A binder for a site built largely of β-strands has to cover exposed nonpolar side chains while accommodating the charged and polar groups beside them. The target here, a bactofilin family protein from Alistipes, posed that problem with strands carrying methionine, isoleucine and tyrosine among acidic, basic and hydrogen-bonding residues.

Target sequence: MKLFSKEESYISAKMRLYGDVETDADISIDGYIRGNVRSKKNVMLGASAHFEGNIESDTAMICGYFKGSITTKRIIEVRTPAVVIGDLISDSVRVESGVAIQGKIQAKTIQKDSSAEVRMVAEEELASAALAEAYAAEE

The binder was a 116-residue nanobody (VHH), which at first could not be placed reliably on the target.

Starting sequence: QVQLVESGGGLVRTGGSLRLSCAASGSISSLSTFKWYRQAPGLQREWIATINPSGTAYYASSVEGRFTGSRENEETVYLYLNNLEPEDTAVYYCEVFVLSEFRDYWGQGTQVTVSS

All structures and binding outcomes below came from computation, and none was measured. Each round made one mutation in the template, meaning the best design so far. Residues are numbered sequentially along each chain, not by an antibody scheme.

## Round 1: L31V

L31V, in CDR1, was predicted to be neutral, and the template did not change. Val31 was modelled against the target's Glu8, whereas Leu31 had no dependable placement. That contact from a shorter, branched side chain brought no overall advantage.

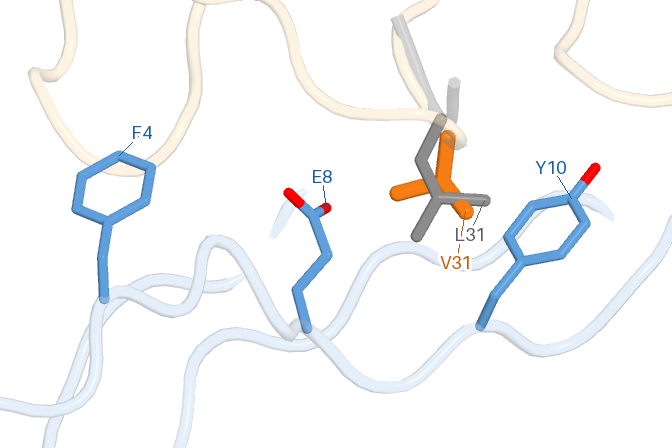
L31V, with the old side chain in gray, the new one in orange, and target residues Phe4, Glu8 and Tyr10 in blue. These views use one predicted model apiece and draw its polar contacts as dashes; the text goes by what most predictions agree on, which may be fewer bonds.

## Round 2: S27Y

The CDR1 mutation S27Y was predicted to make no real difference and was not kept. With either a small serine or a large aromatic tyrosine here, the nanobody's position remained uncertain, so no contacts could be assigned.

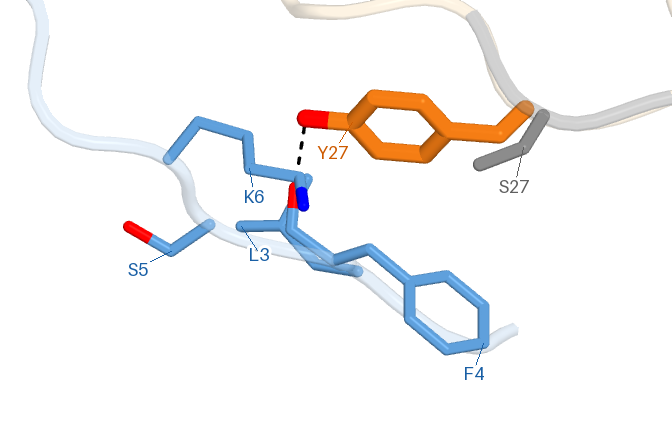
S27Y with target residues Leu3, Phe4, Ser5 and Lys6.

## Round 3: S54D

S54D, in CDR2, was predicted to be strongly beneficial, and this design became the template. The nanobody now had a credible placement, yet Asp54 itself only grazed the target's Tyr10 and Ala13. The added carboxylate may have influenced the loop's shape or electrostatics, but its contacts did not explain so large a gain.

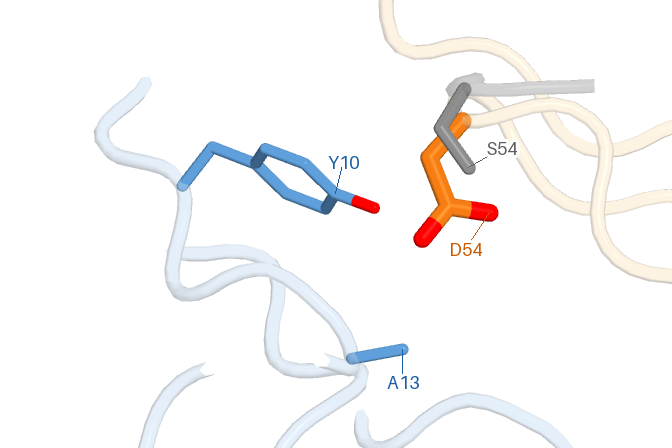
S54D with target residues Tyr10 and Ala13.

## Round 4: F102D

In CDR3, F102D was predicted to be very harmful and was dropped. Phe102 had rested on the target's Thr59, Ala60, Met61, Ile75 and Glu77, and with aspartate the complex could no longer be modelled reliably. Losing the ring probably uncovered a largely nonpolar patch while bringing a negative charge toward Glu77.

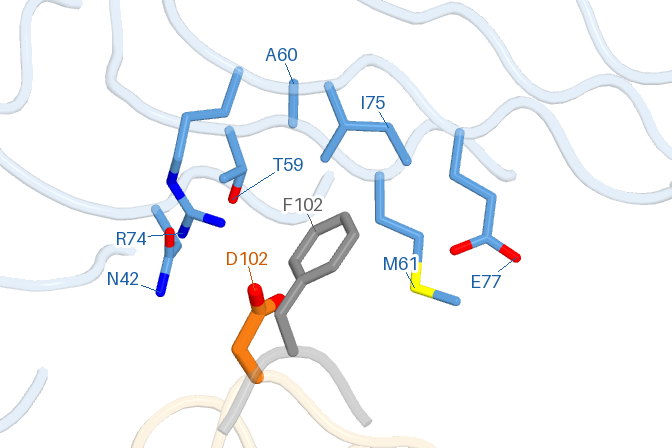
F102D with target residues including Thr59, Met61, Ile75 and Glu77.

## Round 5: R103G

R103G, at the next CDR3 position, was predicted to be harmless, though it was not adopted. Neither arginine nor glycine made lasting contact with the target, which may be why removing a long, charged side chain mattered so little.

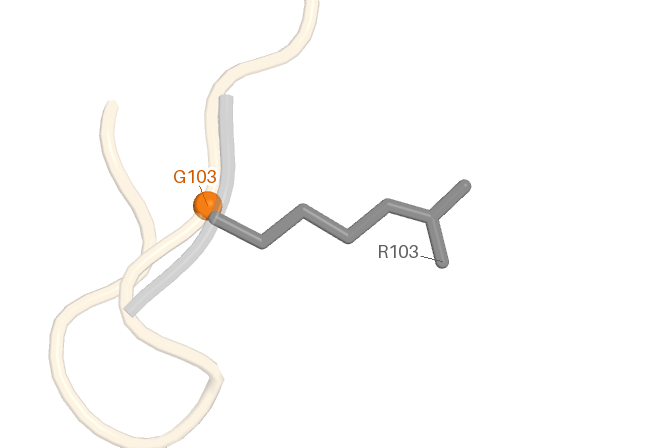
R103G, with no target residue near enough to be drawn.

## Round 6: L99W

The CDR3 mutation L99W was predicted to be severely deleterious, so leucine stayed. Leu99 had nestled against the target's Asp26, Asn42 and Met44, with its backbone hydrogen-bonded to Asn42. The tryptophan variant had no trustworthy placement. Its bulky indole plausibly could not fit where the loop came this close to the target.

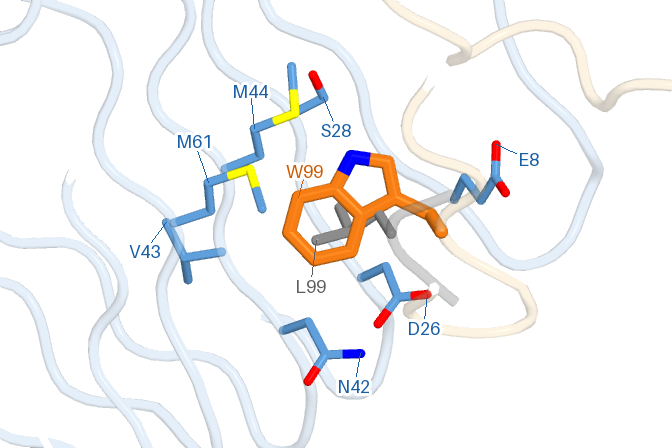
L99W with target residues including Asp26, Ser28, Asn42 and Met44.

## Round 7: F102M

F102M was predicted to be harmful, and the template kept Phe102. Methionine touched the target's Asn42 and Thr59 but gave up the ring's contacts with Ala60, Met61, Ile75 and Glu77. Elsewhere, binder Thr56 met target Ala13, and binder Asp104 no longer sat near the like charge of target Glu77. Neither change made up for the loss, suggesting that a flexible nonpolar chain covered this patch less well than a broad ring.

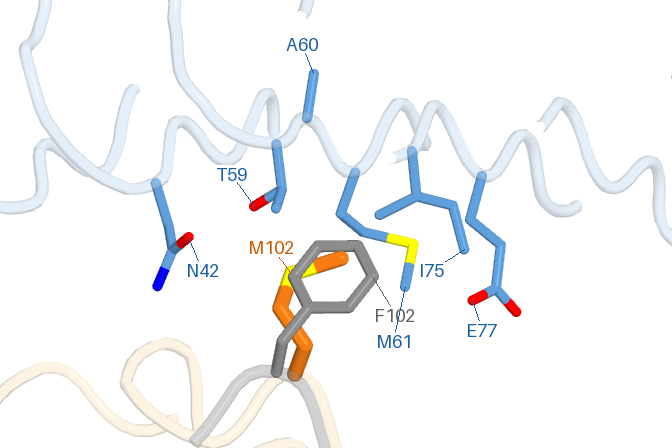
F102M with target residues Asn42, Thr59, Ala60, Met61, Ile75 and Glu77.

## Round 8: L31F

Back in CDR1, L31F was predicted to be neutral and was not carried forward. Phenylalanine lay against the target's Glu8 and Tyr10, just as leucine did in the template. The larger ring was tolerated but found no new partner.

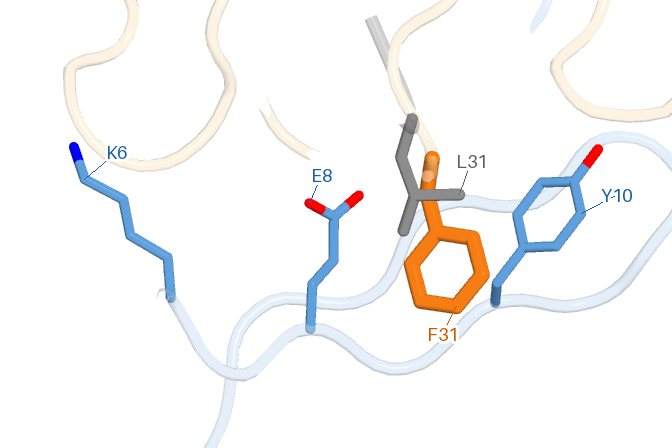
L31F with target residues Lys6, Glu8 and Tyr10.

## Round 9: F97S

F97S, in CDR3, was predicted to be deleterious and was discarded. Phe97 had contacted both Met44 and Met61 of the target. Serine retained Met61 and formed a hydrogen bond to the target's Arg79, but lost Met44. The new polar bond apparently did not repay the reduced nonpolar cover over the methionines.

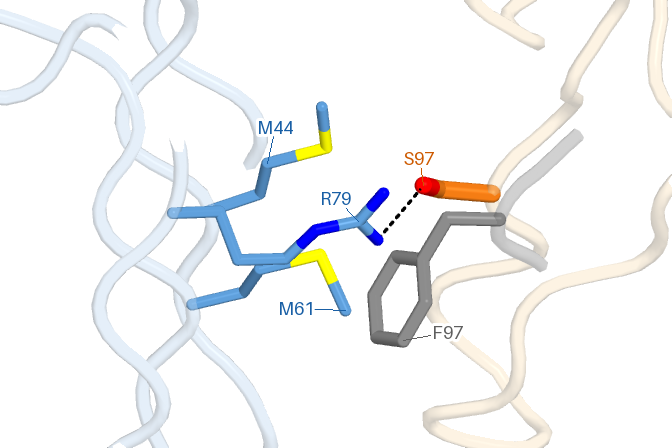
F97S with target residues Met44, Met61 and Arg79.

## Round 10: Y58H

The CDR2 mutation Y58H was predicted to be harmless, leaving the template as it was. Tyr58 had leaned on the target's Ser48, while histidine leaned on the adjacent Ala47. Either ring seemed adequate beside these small loop residues.

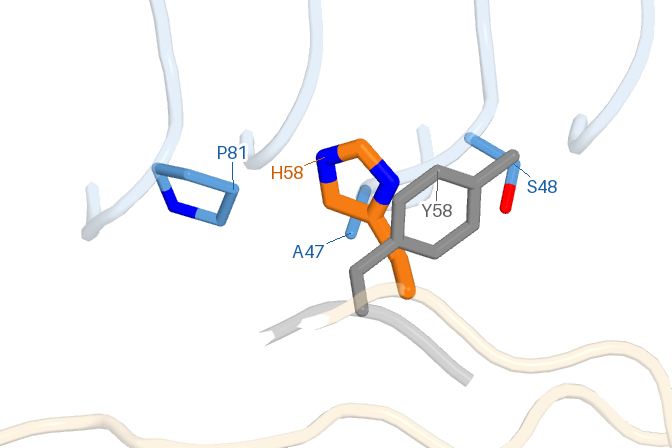
Y58H with target residues Ala47, Ser48 and Pro81.

## Round 11: F97V

F97V was predicted to be helpful and joined S54D in the template. Like phenylalanine, valine contacted the target's Met44 and Met61. In addition, binder Thr33 now reached Met44, and binder Asp104 was no longer close to the negative charge of target Glu77. A compact hydrophobic residue may have let the surrounding loops settle better while preserving the nonpolar cover that serine had lost.

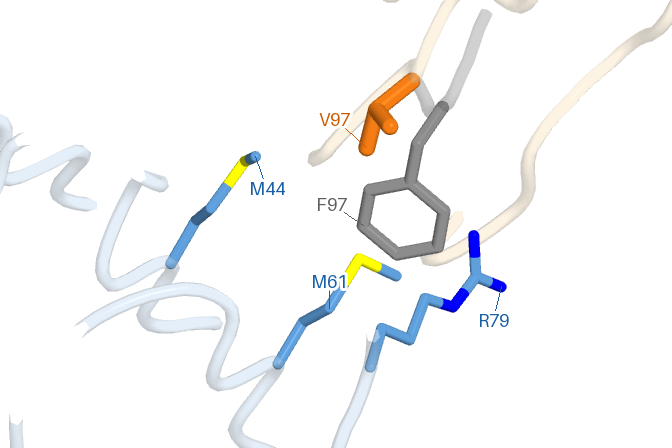
F97V with target residues Met44, Met61 and Arg79.

## Round 12: N52S

In CDR2, N52S was predicted to be highly deleterious and was rejected. Asn52 had sat against the target's Asp30 and hydrogen-bonded to its Ser48. Serine only brushed target Tyr10 and Asp30, and binder Tyr58 lost its contact with target Ala47. Although still polar, serine was probably too short to replace the amide's hydrogen bond and hold this part of the loop in place.

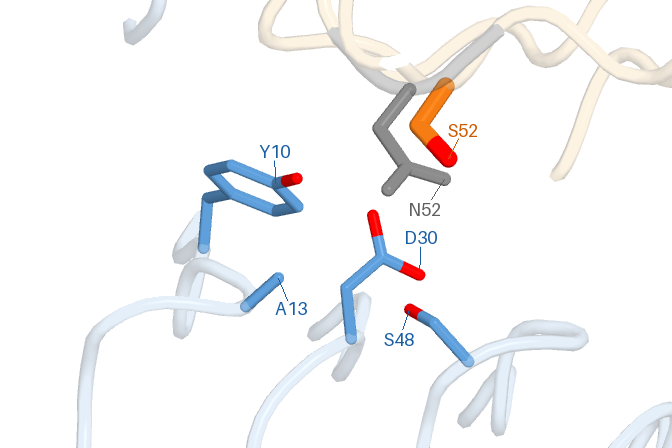
N52S with target residues Tyr10, Ala13, Asp30 and Ser48.

## Round 13: V97P

V97P was predicted to be very harmful, so valine remained. Proline still touched the target's Met44 and Met61, but binder Thr33 lost Met44, binder Leu99 lost target Ser28, and binder Asp104 again approached target Glu77. Proline restricts the backbone and lacks an amide hydrogen, so it may have distorted CDR3 and disturbed its neighbours despite keeping the same partners.

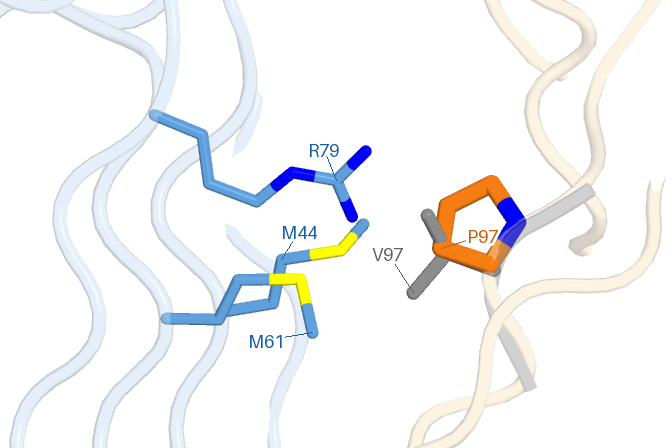
V97P with target residues Met44, Met61 and Arg79.

## Round 14: L99N

L99N was predicted to be strongly deleterious and was not retained. In this template, Leu99 contacted the target's Asp26, Ser28, Asn42, Val43 and Met44, and kept its backbone hydrogen bond to Asn42. With asparagine, no reliable arrangement of the complex emerged. Asparagine is near leucine in size but polar, so this result and the tryptophan one suggested that both hydrophobicity and fit mattered.

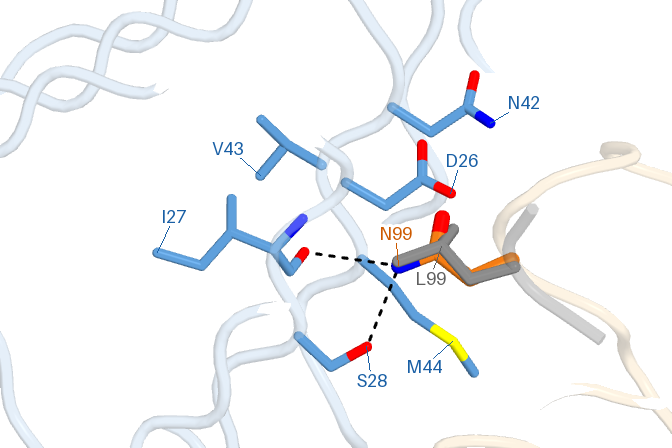
L99N with target residues Asp26, Ile27, Ser28, Asn42, Val43 and Met44.

## Round 15: F102K

F102K was predicted to be severely harmful, and the template stood. Phe102 had covered the target's Asn42, Thr59, Ala60, Met61, Ile75 and Glu77, whereas the lysine variant could not be positioned with confidence. Lysine might in principle have paired with Glu77, but both charges had now fared badly here, and methionine had also fallen short. The patch appeared to prefer a broad, uncharged surface.

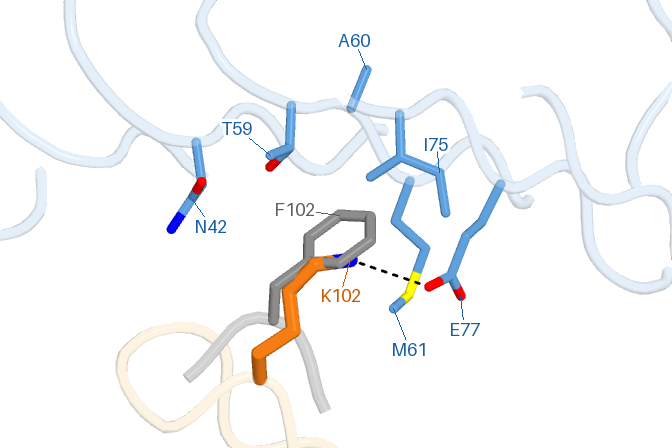
F102K with target residues Asn42, Thr59, Ala60, Met61, Ile75 and Glu77.

## The resulting design

The best design carried S54D and F97V. Together they were predicted to be strongly beneficial relative to the start, and the interface was modelled with moderate confidence.

Final sequence: QVQLVESGGGLVRTGGSLRLSCAASGSISSLSTFKWYRQAPGLQREWIATINPDGTAYYASSVEGRFTGSRENEETVYLYLNNLEPEDTAVYYCEVVVLSEFRDYWGQGTQVTVSS

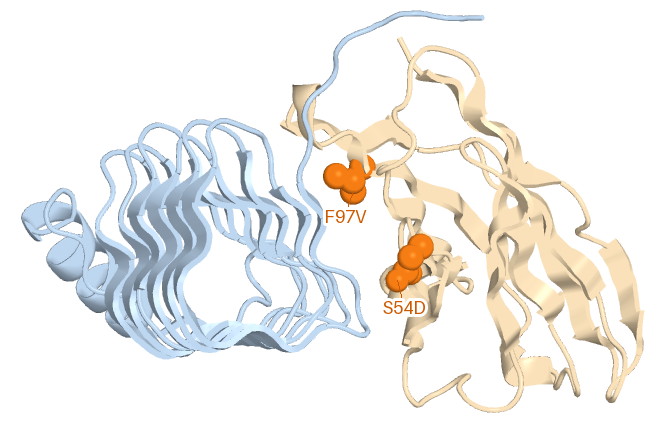
The whole final complex, with the target in pale blue, the binder in pale orange, and the side chains from S54D and F97V as orange spheres.

## What the predictions favored

The predictions favored a nonpolar CDR3 surface over the target's Met44, Met61 and Ile75, with a distinct shape at each binder position. Among the residues tried, these were a compact valine at 97, a medium-sized leucine at 99 with its backbone bonded to target Asn42, and a phenylalanine ring at 102. In CDR2 they favored Asn52, which hydrogen-bonded to target Ser48, and Asp54, whose large benefit was not explained by direct contact.

Other modelled contacts were never tested by mutation. Binder Glu95 and Asp104 formed salt bridges with target Arg79, binder Ser29 hydrogen-bonded to target Glu8, and binder Lys35 bonded to the backbone of target Thr80. The framework's Trp47 rested on target Thr80 and Pro81.

Binder positions 31, 58 and 103 tolerated the substitutions tried without gaining from them, and position 27 was tested only before the nanobody had a reliable placement. The changes to avoid, by these predictions, were a charge or a flexible chain in place of the ring at 102, extra bulk or polarity at 99, serine or proline at 97, and shortening Asn52 to serine.